Q: The target is a DUF7674 domain-containing protein from Planctomycetia, possibly just one domain of it: MSAGREEFLSRLAANFPDVVAGFGPYSAGLLHCEVGDFRQATERAMDNGRLWEAERHFRLVAELLAVAGPELRNALEISYLEDLALGEFTPRGTEPCGSGCHGN

The starting binder is a nanobody, numbered sequentially along its chain: QVQLVESGGGLVQAGGSLRLSCGASGTTDGIFLVGWYRQASGKQRELVASILESGTTRYADSVKGRFTISRDNAKNTVYLQMNSLKPEDTAVYYCKAYQIYNWRLVSYWGQGTQVTVSS

Predicted starting complex, target first:
Amino acid sequence: MSAGREEFLSRLAANFPDVVAGFGPYSAGLLHCEVGDFRQATERAMDNGRLWEAERHFRLVAELLAVAGPELRNALEISYLEDLALGEFTPRGTEPCGSGCHGN
Amino acid sequence: QVQLVESGGGLVQAGGSLRLSCGASGTTDGIFLVGWYRQASGKQRELVASILESGTTRYADSVKGRFTISRDNAKNTVYLQMNSLKPEDTAVYYCKAYQIYNWRLVSYWGQGTQVTVSS
Repeated sequence: MSAGREEFLSRLAANFPDVVAGFGPYSAGLLHCEVGDFRQATERAMDNGRLWEAERHFRLVAELLAVAGPELRNALEISYLEDLALGEFTPRGTEPCGSGCHGN
Repeated sequence: QVQLVESGGGLVQAGGSLRLSCGASGTTDGIFLVGWYRQASGKQRELVASILESGTTRYADSVKGRFTISRDNAKNTVYLQMNSLKPEDTAVYYCKAYQIYNWRLVSYWGQGTQVTVSS
């Protein structure tokens, strides 16, 4: 059975409960927003020199991609990986996820 | 360690076409995104097009409908087909690859290839 939003949130809560606690107030139920909030936590870890924490985030992303169904795969590719990479030249704002999320 | 080799640049008249290639070699496992960027004289480098490992593409508004990014997995090469070229497309074009390697985000630039579009 391929992994979806429930598996993503379950594994995120188990491994990084502070990330889940920090989700924006309107992210719940919107997978791209939830994945985007996770990406922002990874960006903060890197910006603050917590590289070992960022490595743990990347490891979870890789593990999820190995078993992801189409919706989770799309969210991880676009709202996590692509945005992380391209943010160097087209950075997202710091506003709540509801104002800057990719698709619904 | 990834090496990117660009080719296909040159001088072309407005309305013409060029095809750029970006060949990747080395430890390419974990490359998840390849992008083409360009830098005109005196300007900031800007993203032109990108392609995810899954094949999903993105384009800058200024090139939509004229440029096409594609990938040949057998040759480990990403292409930028540039049609209906304008003098404003004159720039050095760079490919950039993004990789998760040893659980770290790394990226690599090519050396660049000049595209000059004459009016």

A: All the structures and binding outcomes here come from computer models, not from measurements.

Q: Does Trp103Asp, in the binder's CDR3, weaken or strengthen its association with the target?

A: It is predicted to weaken it greatly, so the starting design remains the reference. Trp103 lies against the target's helical residues Glu55, Arg59 and Ala62, whereas the variant cannot be placed reliably. Aspartate probably covers too little of this surface and may be repelled by Glu55.

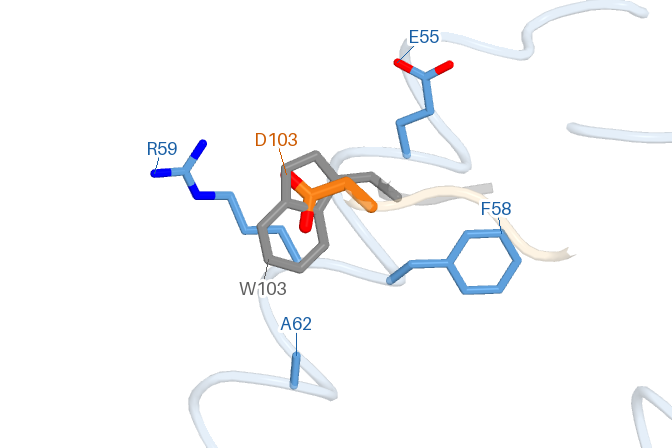
Trp103Asp, laid onto the earlier pose near the target's Glu55, Arg59 and Ala62, with the old side chain gray, the new one orange and target residues blue. Dashes in these pictures mark polar contacts in a single prediction; a bond that most other predictions lack is treated as absent in the text.

Q: Is the Ile100Phe variant, also in CDR3, going to bind the target worse?

A: Yes, worse, by prediction. Ile100 rests on the target's Phe58, and phenylalanine keeps that contact while also reaching the target's Leu81. The contacts don't explain the loss, though a rigid ring may fit less comfortably here.

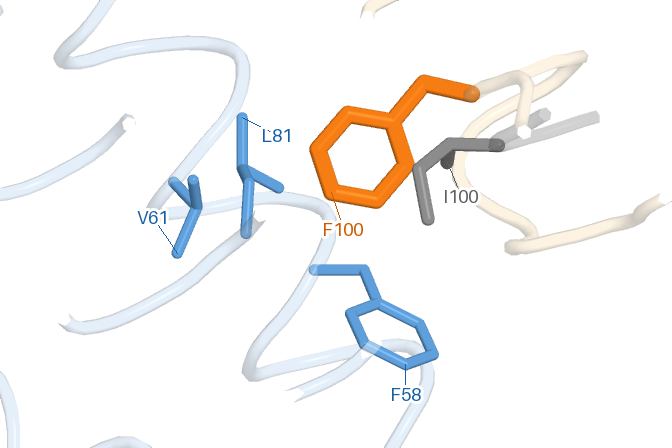
Ile100Phe beside the target's Phe58, Val61 and Leu81.

Q: Pick the word for binding with Leu33Ile, in CDR1: stronger or weaker?

A: Much weaker in the model. Leu33 packs against the target's Leu86, but with isoleucine no dependable binding arrangement emerges. The two are equally large and similarly hydrophobic, which points to shape: isoleucine branches closer to the backbone.

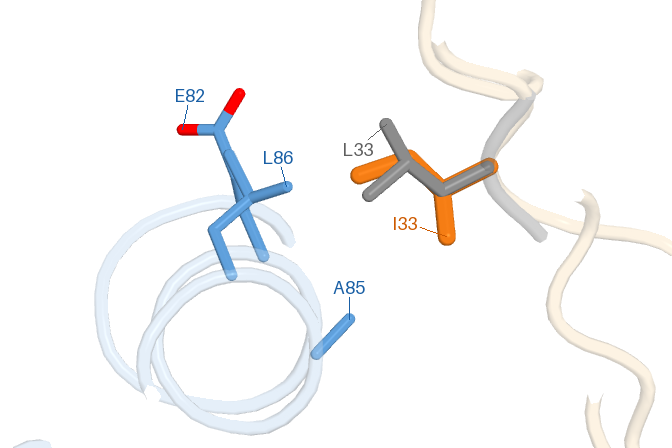
Leu33Ile, laid onto the earlier pose near the target's Glu82, Ala85 and Leu86.

Q: Could Phe32Met, next door in CDR1, boost affinity?

A: No, it is expected to reduce it sharply. Phe32 covers the target's Leu81 and Ala85, and the methionine variant has no convincing pose. A flat ring may suit this nonpolar patch, and hydrophobicity alone seems no substitute.

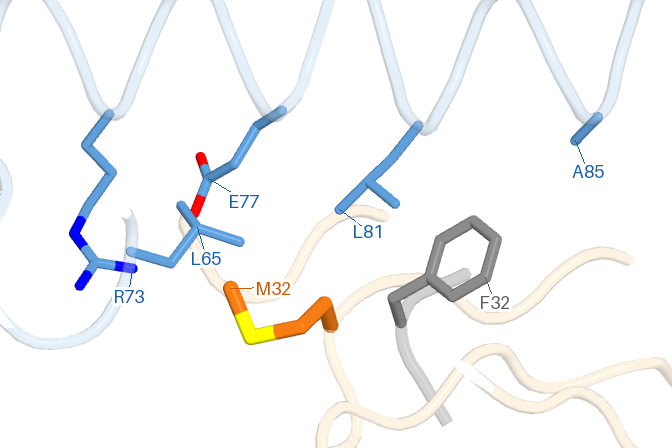
Phe32Met with nearby target residues, including Leu81 and Ala85.

Q: Assume Ser54Asp is introduced in CDR2. Is binding predicted to drop?

A: Yes, steeply. Ser54 hydrogen-bonds to the target's Glu77, while the variant's position on the target is uncertain. Replacing a hydroxyl donor with a negative charge probably turns that attraction into repulsion.

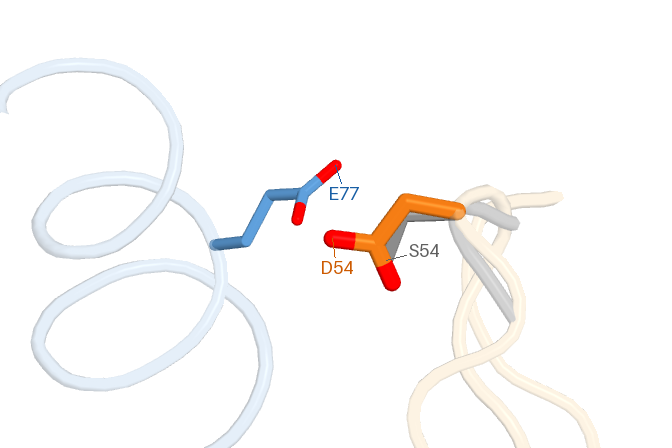
Ser54Asp, laid onto the earlier pose beside the target's Glu77.

Q: What is your verdict on Thr56Gly in CDR2 together with Trp103Phe: a help, a hindrance or neither?

A: A predicted help, and this variant becomes the reference. Neither threonine nor glycine at 56 touches the target consistently. Phe103 keeps the contact with the target's Arg59 but gives up tryptophan's contacts with Glu55 and Ala62 in this model. The binder's Trp109 also leaves the target's Phe89, and its Arg58 is no longer near the target's like-charged Arg92. Easing that repulsion could matter, but neither swap can be credited alone.

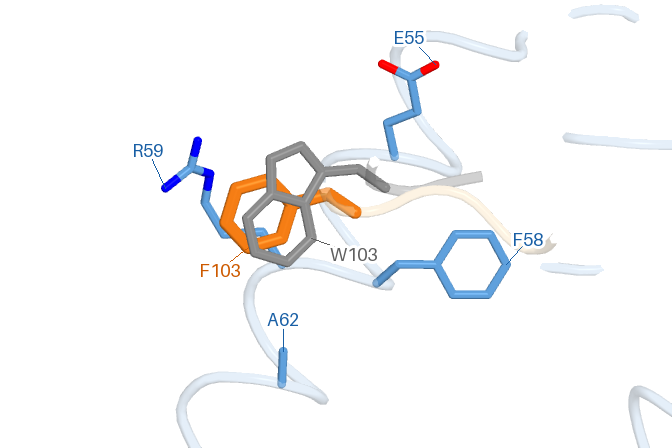
Trp103Phe beside the target's Glu55, Phe58, Arg59 and Ala62.

Q: Does Leu105Tyr, in CDR3, weaken or strengthen the association?

A: It strengthens it in the prediction, and the swap joins the reference. Both side chains sit against the target's Phe58 and Leu84. With the partners unchanged, the likely explanation is that the broader ring covers this hydrophobic surface more fully.

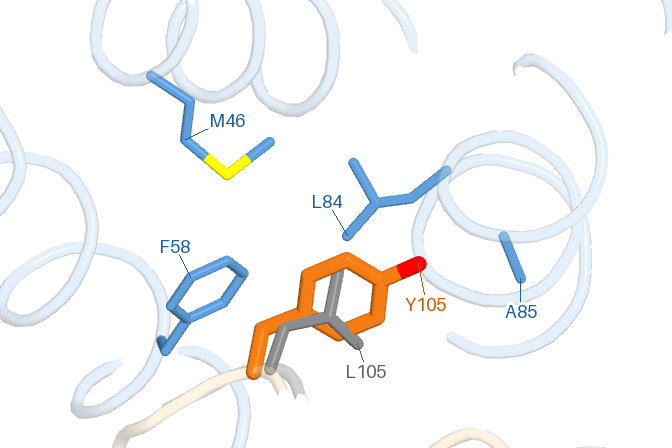
Leu105Tyr among the target's Met46, Phe58, Leu84 and Ala85.

Q: Is the Tyr98Asp variant, again in CDR3, going to bind worse?

A: No, it is predicted to bind better, and it becomes the reference. Aspartate touches the target's Ala85, just as tyrosine does. The gains are nearby: the binder's Leu33 now meets the target's Glu82 and Ala85, and its Lys96 hydrogen-bonds to the Ala85 backbone. The binder's Glu53 also no longer sits close to the target's negative Glu77. Removing a bulky ring may let the neighbors settle closer.

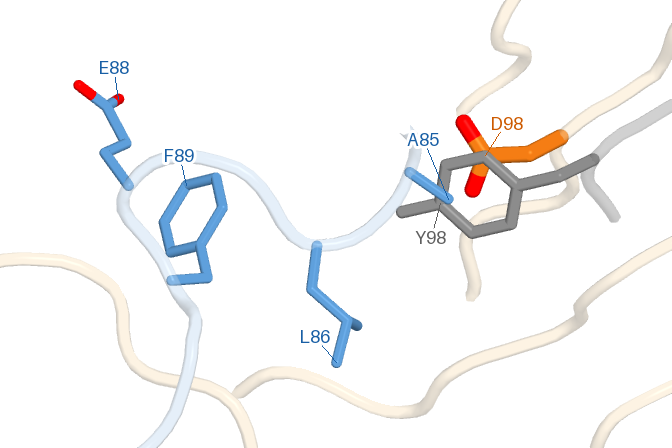
Tyr98Asp near the target's Ala85, Leu86, Glu88 and Phe89.

Q: Stronger or weaker for Phe103Met combined with Tyr105Leu?

A: Weaker, as modelled, so the reference stands. In it, Phe103 now spans the target's Glu55, Phe58 and Arg59, and Tyr105 reaches Met46 as well as Phe58 and Leu84. Methionine loses Glu55, leucine loses Met46, and the binder's Leu33 slips off the target's Ala85. A new salt bridge from the binder's Arg58 to the target's Asp83 apparently cannot compensate. This pair alone doesn't show which swap is responsible.

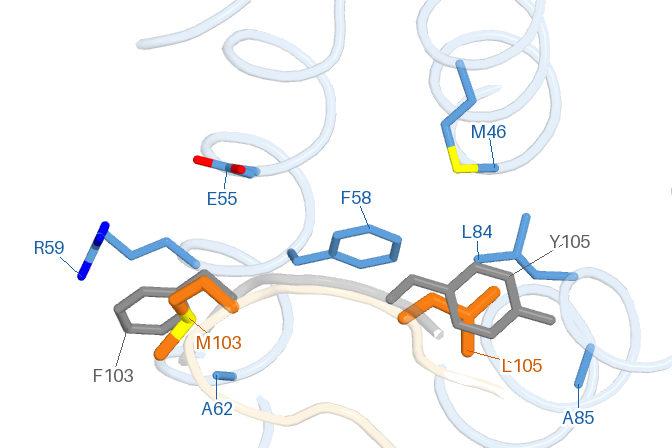
Phe103Met and Tyr105Leu with the target's Met46, Glu55, Phe58, Arg59 and Leu84.

Q: Could Gly56Arg boost affinity?

A: No, predicted binding stays about level, and glycine is kept. Where glycine makes no lasting contact, arginine leans on the target's Ile78 and forms a salt bridge with its Glu82. That glutamate already pairs with the binder's Arg58, so another partner may barely repay the cost of immobilizing a long side chain.

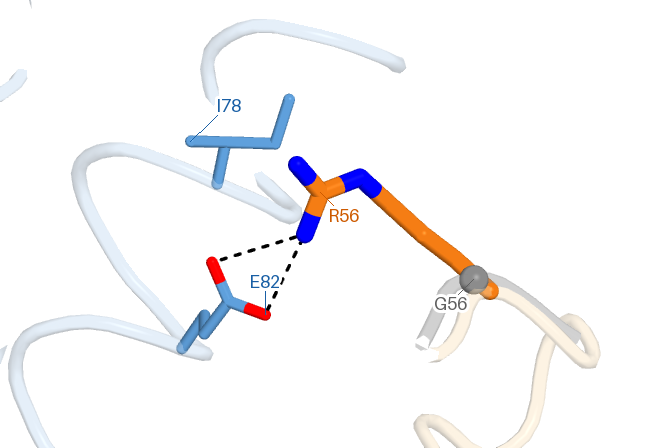
Gly56Arg beside the target's Ile78 and Glu82.

Q: Assume Tyr105Glu is introduced. Is binding predicted to drop?

A: Yes, by a lot. Glutamate retains the target's Phe58 but loses Met46 and Leu84. Elsewhere, the binder's Leu33 parts from the target's Glu82 and Ala85, and its Phe103 from Glu55. A charge on this hydrophobic patch is probably costly and seems to unsettle the surrounding fit.

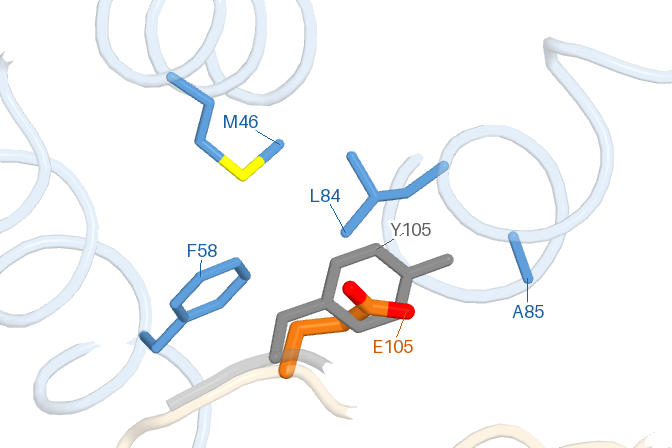
Tyr105Glu among the target's Met46, Phe58, Leu84 and Ala85.

Q: Is Phe32Asp a help, a hindrance or neither?

A: A major hindrance, the model says. Aspartate still touches the target's Leu81 but not Ala85, which also loses its contact with the binder's Leu33 and its hydrogen bond with the binder's Lys96. A short, charged side chain likely makes a poor cover for this nonpolar spot.

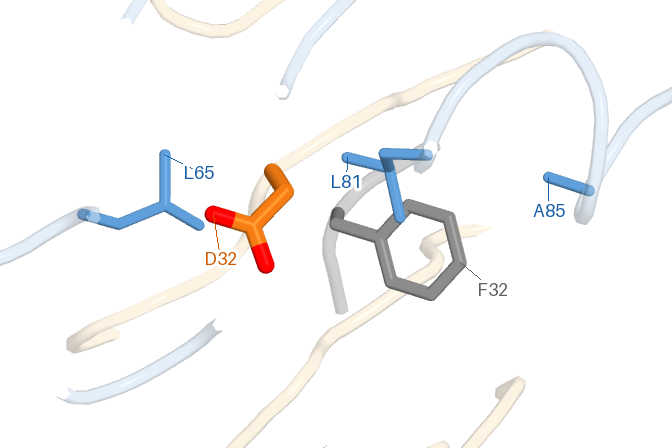
Phe32Asp near the target's Leu65, Leu81 and Ala85.

Q: Do Phe32Lys and Ile100Leu together weaken or strengthen the association?

A: Neither, by prediction, so the reference is unchanged. Lys32 keeps the target's Leu81 but loses Ala85, while Leu100 adds the target's Ala62 to its Phe58 contact. The binder's Ser54 gains a backbone hydrogen bond to the target's Glu77, but its Phe103 leaves Glu55 and Phe58. Gains and losses may cancel. Lysine's positive charge could suit this acidic target better than methionine or aspartate does, or Leu100 could be masking a cost.

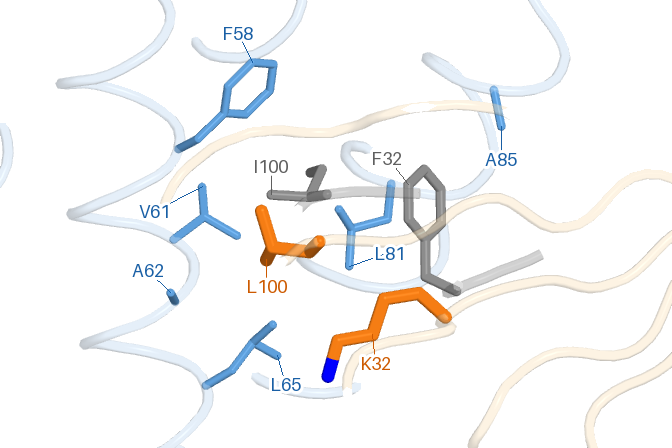
Phe32Lys and Ile100Leu with the target's Phe58, Ala62, Leu81 and Ala85.

Q: Is the Tyr105Thr variant going to bind worse?

A: Yes, it is predicted to be far worse. Threonine touches only the target's Phe58, losing Met46 and Leu84, and the binder's Leu33 and Phe103 come away from the target's Ala85 and Glu55, respectively. Since threonine is uncharged, this suggests that the position needs nonpolar bulk as well as neutrality.

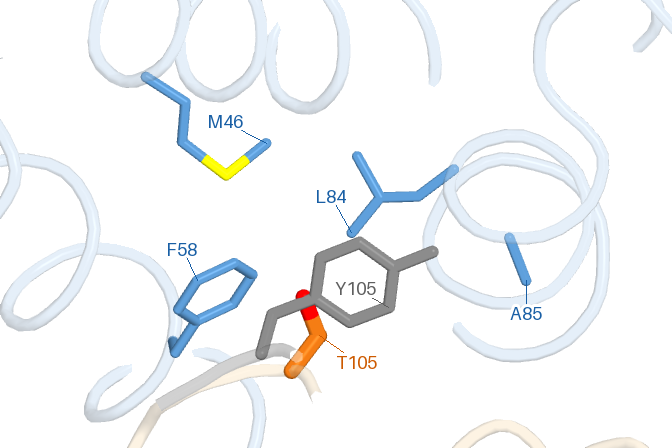
Tyr105Thr among the target's Met46, Phe58, Leu84 and Ala85.

Q: Which word fits binding with Phe103Tyr, stronger or weaker?

A: Neither. The predictions are about equal, and phenylalanine stays. Both rings lie against the target's Glu55, Phe58 and Arg59, so the ring appears to do the work while the hydroxyl is simply tolerated.

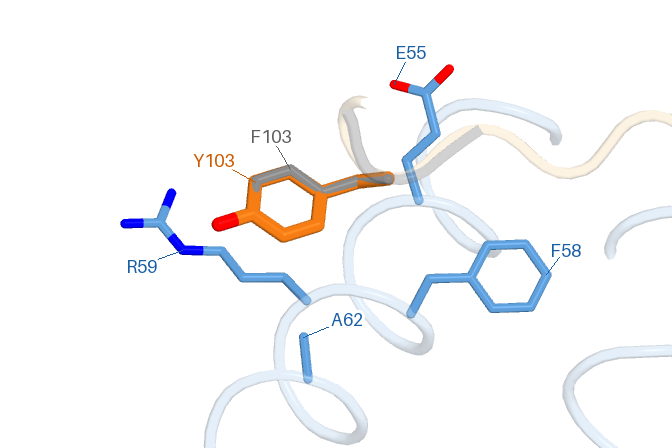
Phe103Tyr beside the target's Glu55, Phe58, Arg59 and Ala62.

Q: Could Tyr105Leu on its own boost affinity?

A: No, it is expected to reduce it. Leucine holds on to the target's Phe58 and Leu84 but misses Met46, and the binder's Leu33 again loses the target's Ala85. This milder setback than with threonine or glutamate fits a preference for broad hydrophobic coverage. It could also account for the decline seen when this swap accompanies Phe103Met.

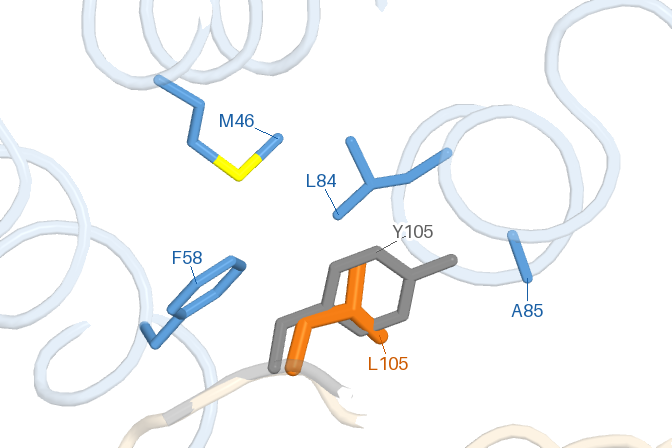
Tyr105Leu among the target's Met46, Phe58, Leu84 and Ala85.

Q: Assume Leu33Gly and Phe103Asp are introduced together. Is binding predicted to drop?

A: Yes, heavily, and the binder adopts a different pose. Gly33 has no stable contact to replace leucine's hold on the target's Glu82 and Ala85. Asp103 abandons the target's Glu55, Phe58 and Arg59 for Leu65, Ala66 and a salt bridge with Arg73. Removing both hydrophobic side chains probably undermines the original fit, though their shares can't be separated.

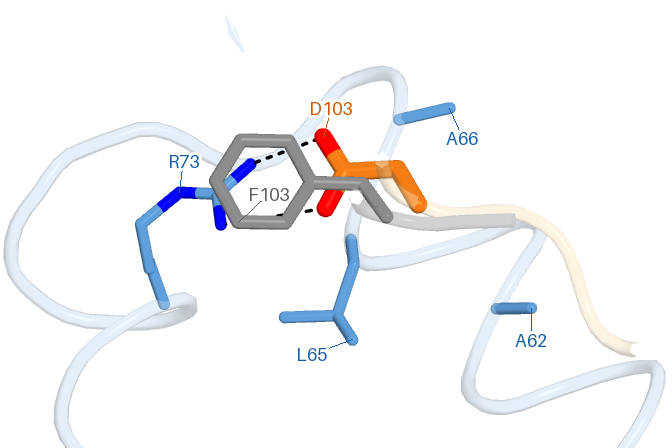
Phe103Asp near the target's Leu65, Ala66 and Arg73, with the old binder laid onto the new pose.

Q: Which design is best overall?

A: The one carrying Thr56Gly, Tyr98Asp, Trp103Phe and Leu105Tyr. It has a confidently modelled interface and is predicted to bind far better than the start.

Its sequence is: QVQLVESGGGLVQAGGSLRLSCGASGTTDGIFLVGWYRQASGKQRELVASILESGGTRYADSVKGRFTISRDNAKNTVYLQMNSLKPEDTAVYYCKADQIYNFRYVSYWGQGTQVTVSS

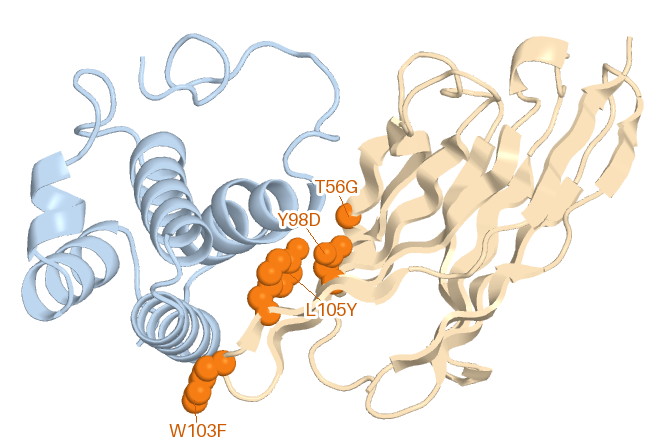
The whole final complex, with the target pale blue, the binder pale orange and the side chains that differ from the start as orange spheres.

Q: What does this target want from a binder?

A: The predictions favor broad, well-shaped cover for its helical surface. In CDR3, that means tyrosine at 105 over the target's Met46, Phe58 and Leu84, phenylalanine or tyrosine at 103 against its Glu55, Phe58 and Arg59, and an aliphatic residue such as isoleucine at 100. At 98, aspartate is preferred to tyrosine. In CDR1, Phe32 and Leu33 cover the target's Leu81, Glu82 and Ala85, and lysine at 32 holds level only in a variant that also has Leu100.

The best model also pairs the binder's Ser54, Arg58 and Arg104 with the target's Glu77, Glu82 and Glu55, respectively, and its Lys96 with the Ala85 backbone. The framework's Tyr37 and Leu47 rest on the target's Phe89 and Pro91. Apart from Ser54, these roles go untested by swaps.

The predictions disfavor acidic side chains at binder positions 32, 54, 103 and 105, smaller residues at 105, methionine at 32, isoleucine at 33 and phenylalanine at 100. An added contact, even a salt bridge, does not by itself bring better predicted binding.